Designing an antibody Fv against a DUF3850 domain-containing protein

The target is a DUF3850 domain-containing protein from Rosenbergiella, possibly a single domain of it: MAVIHELKINPEYFVEVKDGRKKAELRKADREFLRGDYLLLREWNGYRFDRQLPVKVTHILPVRDFIPGGDDWVIMSFRMVTLDDISEIISAKVNDAGESL

The starting Fv has a heavy chain (HC) and a light chain (LC), each numbered sequentially: VH: EVQLVESGGGLVQPGGSLRLSCAASGYTNKNEDAHWVRQAPGKGLEWVARVNLSTGATSYNQKFKGRFTLSVDNSKNTAYLQMNSLRAEDTAVYYCARNFFEWWGQGTLVTVSS VL: DIQMTQSPSSLSASVGDRVTITCRSSQSFLDSNGFTIIHWYQQKPGKAPKLLIYTLYSLASGVPSRFSGSGSGTDFTLTISSLQPEDFATYFCSQYYGGTLTFGQGTKVEIK

A model of the two together, with the target as the first chain:
Amino acid sequence: MAVIHELKINPEYFVEVKDGRKKAELRKADREFLRGDYLLLREWNGYRFDRQLPVKVTHILPVRDFIPGGDDWVIMSFRMVTLDDISEIISAKVNDAGESL
Amino acid sequence: EVQLVESGGGLVQPGGSLRLSCAASGYTNKNEDAHWVRQAPGKGLEWVARVNLSTGATSYNQKFKGRFTLSVDNSKNTAYLQMNSLRAEDTAVYYCARNFFEWWGQGTLVTVSS
Amino acid sequence: DIQMTQSPSSLSASVGDRVTITCRSSQSFLDSNGFTIIHWYQQKPGKAPKLLIYTLYSLASGVPSRFSGSGSGTDFTLTISSLQPEDFATYFCSQYYGGTLTFGQGTKVEIK
């Protein structure tokens, strides 16, 4: 069952994701991120949230395997959601996945 | 390629009933919802209801207050809209839509008139 | 109850014009698990609606890049950067939230 993770993102990076140039995020794994999960990227300008954009995680690279000191970090590759993905997200929300952030 | 075909529309007197069908052909997503949307002559779009084709879970526009009921026949890849206690204001073209509104049928006209 | 209000209700424009249509939601839906799911549709007389934009920004398959979606909070916009003859139609927005869907009332784009 897919999970939706809300993540803050700076405006300059948000634009790069929206325009299809940025397809990965480096994040501290402070929660379990899995392939097939969704990231809801929320544009944060330092004062308030503005735009939001869903993406689907396609791959997770643990940084610890490559870099000393990377124990808590992952690189998540992602793609833009499709209409099929939106249908899945809506069904999961209707079924109440009940997951805390 | 998915094709959606609505059927079951026609002329009915006030208080009557009709059952609309939306049959799909081609590959479909198993977790897909089927939606019904209506449009009165010269008016805008109005969402009626949805049903999940795998689970049978439904959501309805409260405007219709249980007069309309959705069901599915997964063996036929078909969703049904049962409309009861029809009124003149229910006169509309009824569309089905799937894959979150990517695919629409041609619509079926329901006319409720004396 | 969510209401979606489109403006304008109709407009007249010439080929090549930049056209902007606005949808306003009666409520903001920035909850912890909620997407703001805004779609835009085109409808020509006698035809079913056609999806143009899904989830605020994304072009549906086969939709030309002159169409774009924008907005946040309660205010959402469809833009046609350079109007073409095939773009004279009625346009609708919709919002999905909480298992329900609401359409805007439509905007008719006519030849000036």

All structures and binding effects here are computed, not measured.

What happens with LC S32→Y/Y54→M, where S32 has no steady contact and the framework residue Y54 rests against target L83? The modelled interface deteriorates sharply, and the starting design remains the running best. The variant cannot be placed on the target with confidence, so there are no new contacts to interpret, and either replacement could be responsible.

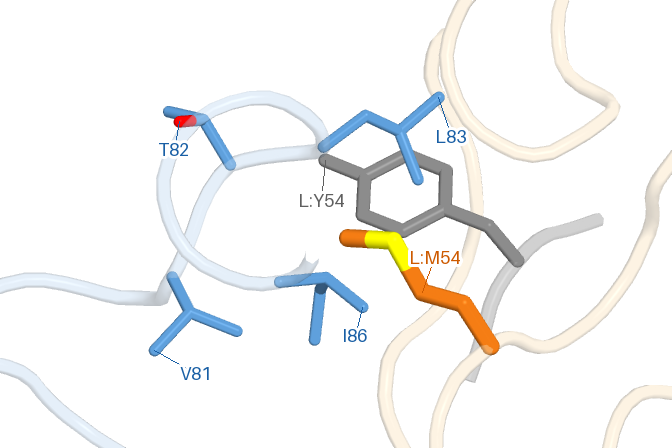
LC Y54→M near target T82, L83 and I86, with the old side chain gray, the new one orange and target residues blue. Only one of the repeated predictions is pictured each time, with dashes for its possible hydrogen bonds; the text goes by what most predictions agree on, which may be fewer bonds.

In CDR-H2, HC N52 grazes target S91, and in CDR-H3, HC N99 hydrogen-bonds to target D84. How does HC N52→E/N99→D fare? The pair is predicted to be harmless but no help, and is not kept. E52 gains a hydrogen bond to S91, while D99 puts a negative charge beside D84. The gain and the repulsion may cancel.

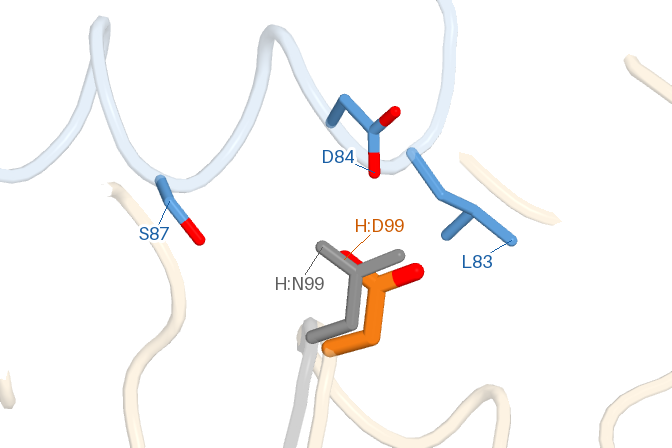
HC N99→D beside target L83, D84 and S87.

What about HC E102→K/LC L30→A, given that E102 in CDR-H3 lies against target L83 and L30 in CDR-L1 brushes target R42? This variant outperforms in silico and becomes the running best. K102 still lies against L83, A30 lightly touches target R42 and F49, and LC F29 now meets target Q52. Lysine may suit the neighbourhood of acidic D84, or the smaller alanine may let CDR-L1 settle, but the two effects are not separated.

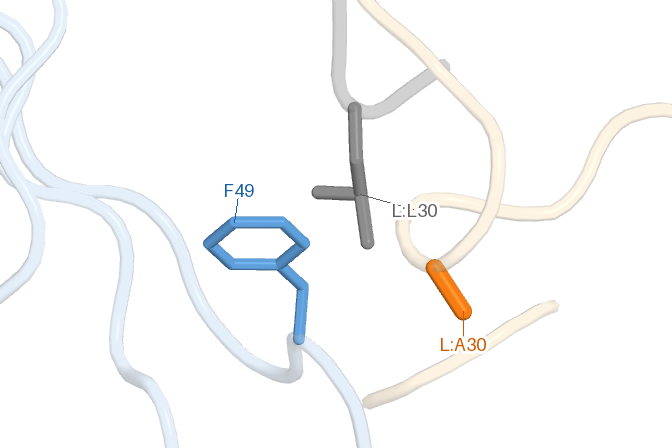
LC L30→A near target F49, with the old binder laid onto the new pose.

HC T58 in CDR-H2 only skims target E99, and LC Y96 in CDR-L3 presses on target I90. What follows from HC T58→A/LC Y96→S? The pair is predicted to impair binding severely and is dropped. A58 has no steady contact, S96 hardly reaches I90, and the pose shifts. Taking a large ring off a hydrophobic helix residue is the likelier cause, though it is not tested alone.

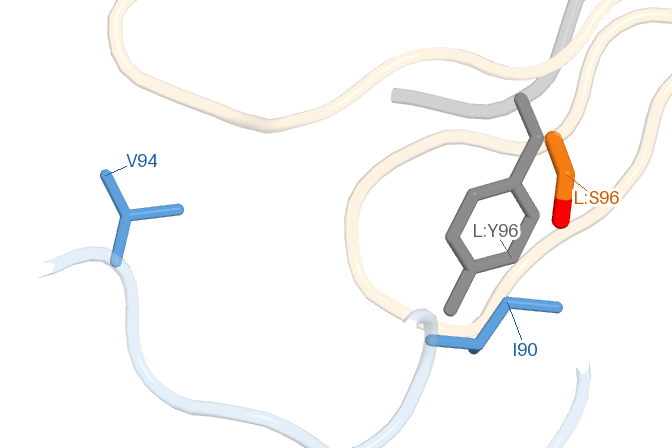
LC Y96→S near target I90 and V94.

How does HC D33→N/R50→W compare, when D33 in CDR-H1 hydrogen-bonds to target S91 and R50 in CDR-H2 just reaches target V94? Predicted binding is about the same, so the running best stands. N33 keeps only faint contact with target I90 and S91, while W50 lies against V94. Added hydrophobic contact may offset the lost hydrogen bond.

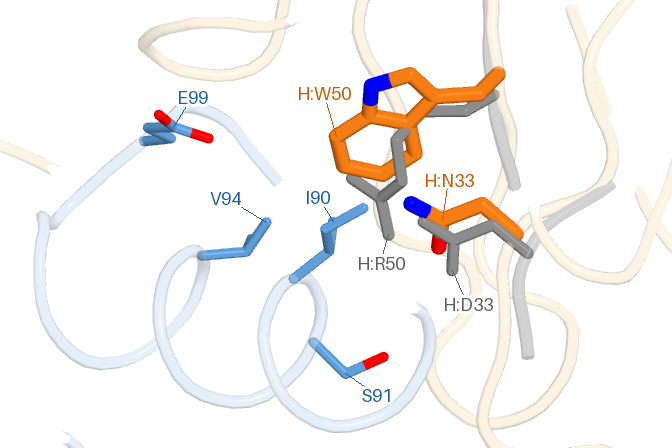
HC D33→N/R50→W with target I90, S91, V94 and E99.

HC N31 in CDR-H1 brushes target S87 and S91, LC F29 lies against target Q52, and LC Y54 covers target T82 and L83. What does HC N31→V/LC F29→L/Y54→L do? It underperforms in silico and is set aside. V31 has no steady contact, L29 makes a backbone hydrogen bond to target R42, and L54 keeps L83 but loses T82. Thinner coverage of this end of the helix may be the cost, although no single replacement can be blamed.

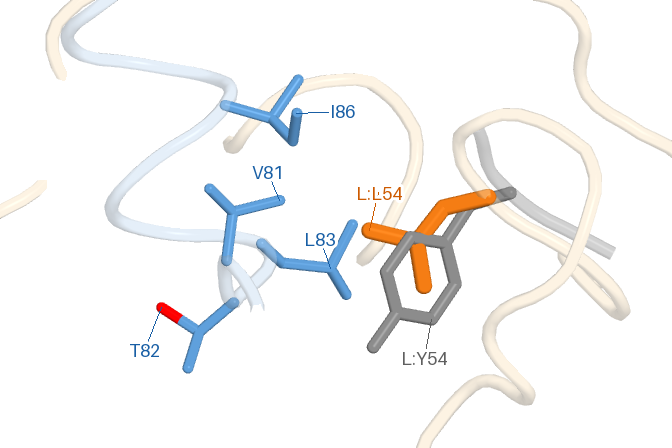
LC Y54→L near target T82, L83 and I86.

What of HC N31→Y/N52→F/LC S32→P? Here N31 still brushes target S87 and S91, N52 hydrogen-bonds to S91, and the backbone of S32 in CDR-L1 bonds to target R42. The modelled interface improves, and all three replacements enter the running best. Y31 lies along target S87 and E88, F52 covers I90, S91 and V94, and P32 keeps the backbone bond while meeting F49. Hydrogen bonds also appear from HC Y27 to target D84, HC D33 to S87, and the LC G34 backbone to R42. The rings probably bury more of the helix and proline may steady its loop, but the credit belongs to the set.

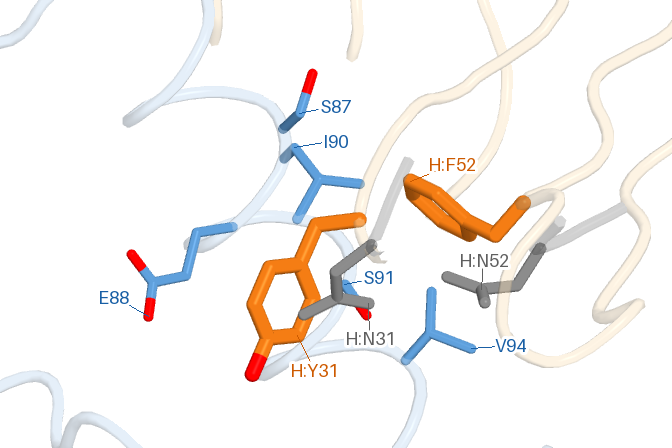
HC N31→Y/N52→F along target S87, E88, I90, S91 and V94.

HC T55 in CDR-H2 grazes target L101, while LC F35 in CDR-L1 nestles among target L40, P54, I89, I90 and K93. What is the effect of HC T55→N/LC F35→L? The variant performs about equally in silico and is not adopted. N55 hydrogen-bonds to target N95, and L35 retains only P54 and I89. Other contacts come and go, including a new hydrogen bond from LC T36 to target Q52. A smaller hydrophobic residue seems adequate at LC 35, at least with these adjustments.

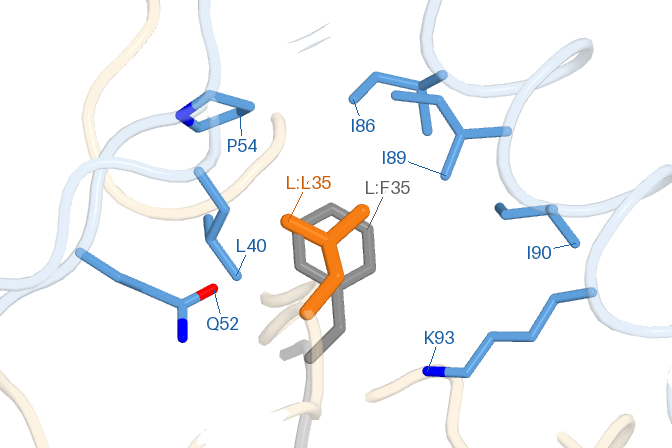
LC F35→L among target L40, P54, I89, I90 and K93.

HC Y27 in CDR-H1 hydrogen-bonds to target D84, so what does HC Y27→N do alone? It is predicted to be harmless, with no gain, and Y27 stays. N27 makes no steady contact, which suggests that this bond contributes little. An exposed polar group can often bond to water just as well.

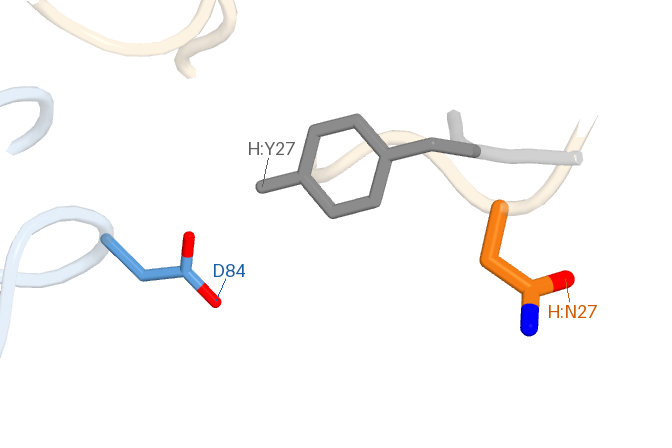
HC Y27→N near target D84.

How does HC A57→Y/LC P32→W/Y54→H fare? A57 in CDR-H2 skims target V94 and L101, P32 touches target F49 and bonds through its backbone to R42, and Y54 covers target T82 and L83. The combination is predicted to be harmful and is discarded. HC Y57 reaches V94 and H54 keeps both partners, but W32 lies against target I4 and L40 instead. The backbone bonds to R42 from LC 32 and G34 both disappear, so the bulky tryptophan may be displacing CDR-L1, though the other replacements could contribute.

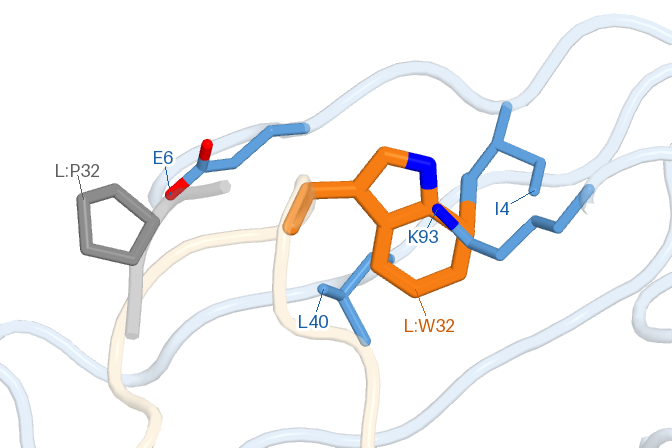
LC P32→W near target I4, E6, L40 and K93, with the old binder laid onto the new pose.

LC F29 rests on target R51 and Q52, and its backbone hydrogen-bonds to Q52. What comes of LC F29→A? The modelled interface is about as good as before, and the running best is unchanged. A29 gives up the ring's contacts but keeps the backbone bond. The ring therefore appears dispensable.

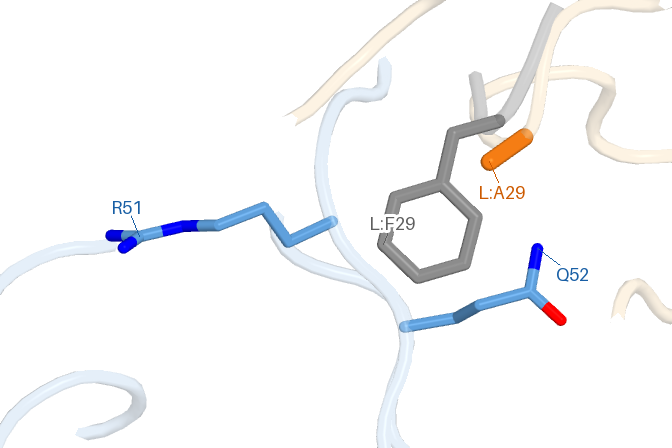
LC F29→A beside target R51 and Q52.

What happens with HC F100→Y/LC A30→P, where F100 in CDR-H3 sits against target I86 and A30 lightly touches target F49 and D50? The variant underperforms by a wide margin in silico and is dropped. Y100 contacts I86 and I90, and P30 meets F49, but LC P32 loses F49, LC F29 loses target R51, and LC G34 loses its bond to target R42. A hydroxyl may be costly among hydrophobic residues, or proline may distort CDR-L1. The pair does not distinguish these explanations.

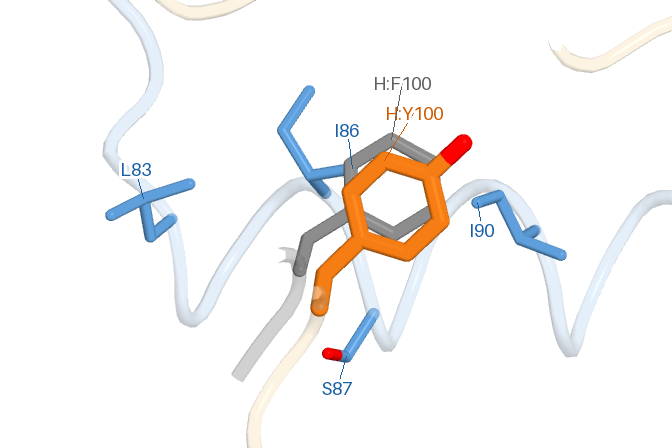
HC F100→Y near target L83, I86, S87 and I90.

HC Y27 bonds to target D84, LC F35 occupies the patch around target P54 and I89, and LC Y57 in CDR-L2 lies against target K18 and L53. How does HC Y27→N/LC F35→Y/Y57→Q turn out? A large loss of binding is predicted, and none of it is kept. N27 again has no steady contact, Y35 keeps most partners but not target K93, and Q57 bonds to the K18 backbone while losing L53. LC G34 and T36 lose their backbone bonds to target Q52, and G34 also loses R42. Since Y27→N was harmless alone, suspicion falls on the LC replacements: a hydroxyl in a hydrophobic patch, the lost ring at 57, or both.

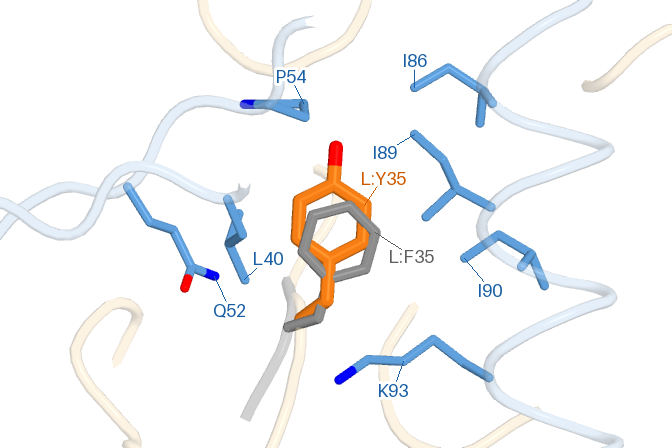
LC F35→Y among target L40, Q52, P54, I89, I90 and K93.

What about HC T55→R/LC F29→L/T36→R, with T55 grazing target L101, F29 contacting target R51 and Q52, and the T36 backbone bonded to Q52? Predicted binding hardly changes, so the running best holds. R55 forms a salt bridge with target D96 and hydrogen bonds to the S91 and V94 backbone. L29 has no steady contact, and R36 keeps the backbone bond. The new polar contacts may be too exposed to add much, or may be offset by losses such as the LC G34 bond to target R42.

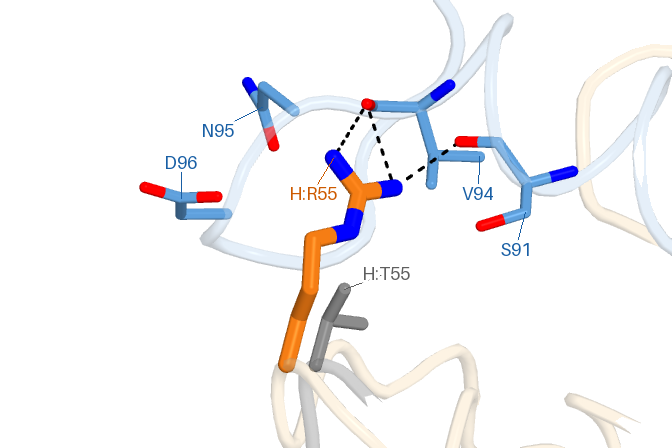
HC T55→R near target S91, V94, N95 and D96.

LC D31 in CDR-L1 makes a backbone hydrogen bond to target R42. What does LC D31→L do? It is predicted to impair binding, and D31 is retained. L31 makes the same backbone bond, so the contacts do not explain the loss. Aspartate may help shape the loop or complement the arginine's positive charge.

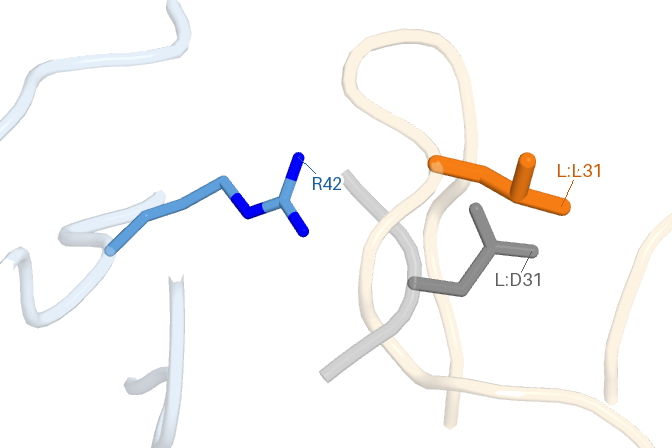
LC D31→L beside target R42.

HC D33 now hydrogen-bonds to target S87. What does HC D33→L do? This replacement is predicted to be helpful and joins the running best. L33 lies against S87, and HC R50 gains a hydrogen bond to target S100. Removing the charge may not be the whole reason, since asparagine, paired with R50→W, gave no gain. Leucine probably also supplies nonpolar surface that suits the helix near target I90.

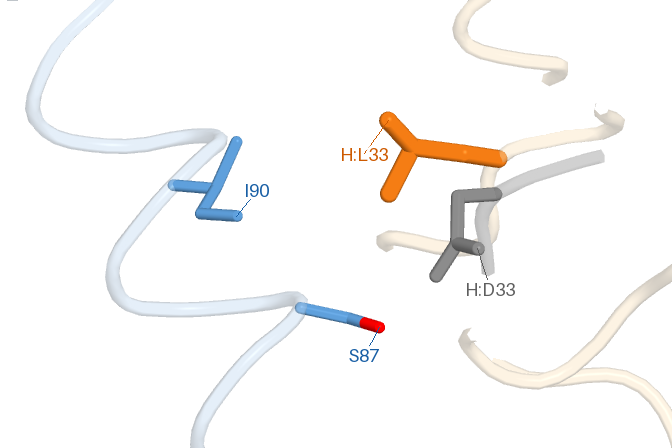
HC D33→L near target S87 and I90.

How does LC N33→G/F35→P compare, given that N33 in CDR-L1 brushes target R42 and F35 contacts target L40, P54, I89 and K93? The variant is level with the running best in silico and is not taken up. G33 makes a backbone bond to K93, and P35 keeps P54 and I89, as leucine did. LC F29 loses its contacts, while LC A30 and T36 gain bonds to target R42 and Q52. The loop appears to rearrange into a comparable fit.

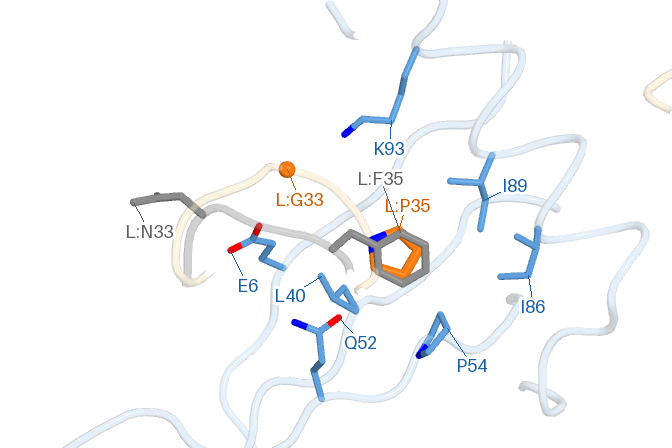
LC N33→G/F35→P near target L40, Q52, P54, I89 and K93.

With HC L33 in place and the LC D31 backbone still bonded to target R42, what does LC D31→L do now? The modelled interface deteriorates, and the replacement is again left out. L31 only grazes R42, LC P32 and G34 lose their backbone bonds to it, and LC T36 loses its bond to target Q52. This supports the inference that aspartate helps hold CDR-L1 in its bound shape.

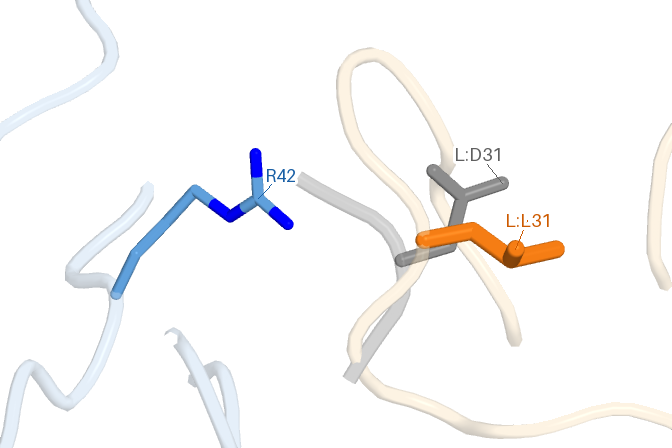
LC D31→L next to target R42.

The best design overall carries HC N31→Y/D33→L/N52→F/E102→K and LC L30→A/S32→P. It far outperforms the start in silico, and its interface is predicted with confidence: VH: EVQLVESGGGLVQPGGSLRLSCAASGYTNKYELAHWVRQAPGKGLEWVARVFLSTGATSYNQKFKGRFTLSVDNSKNTAYLQMNSLRAEDTAVYYCARNFFKWWGQGTLVTVSS VL: DIQMTQSPSSLSASVGDRVTITCRSSQSFADPNGFTIIHWYQQKPGKAPKLLIYTLYSLASGVPSRFSGSGSGTDFTLTISSLQPEDFATYFCSQYYGGTLTFGQGTKVEIK

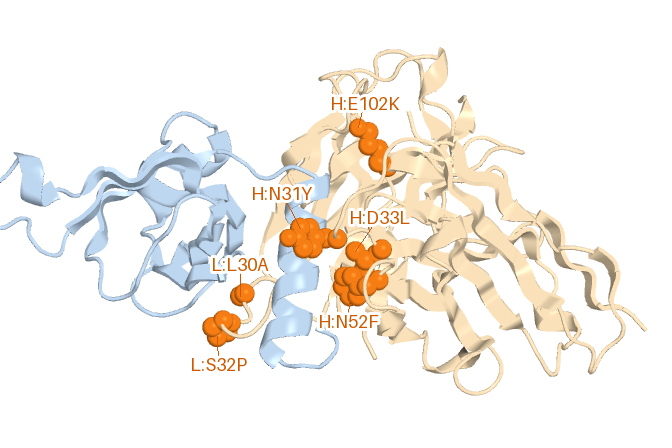
The final complex, with the target pale blue, the binder pale orange and side chains that differ from the start as orange spheres.

The predictions favor a binder that covers the target helix from L83 to V94 with aromatic and aliphatic side chains. HC Y31, L33 and F52 lie along S87 to V94, HC F100 and LC I37 and Y96 gather around I86 and I90, and LC L51 and Y54 join HC K102 at L83. Target D84 takes hydrogen bonds from neutral residues such as HC N99. Of the retained replacements, only leucine at HC 33 is shown to help by itself.

On the neighbouring strands, the predictions favor a CDR-L1 whose backbone bonds to target R42 and Q52, with alanine at LC 30, aspartate at 31 and proline at 32. A nonpolar residue at LC 35 covers target P54 and I89, and LC Y57 covers K18 and L53. The rings at HC 27 and LC 29 appear optional, and extra polar contacts from HC 55 bring no evident gain.

The clearest thing to avoid is leucine at LC 31. Variants that replace LC Y54, Y57 or Y96, add a hydroxyl at HC 100 or LC 35, or put proline at LC 30 or a large ring at LC 32 are also disfavored in the predictions, though each of these was tested only alongside other replacements.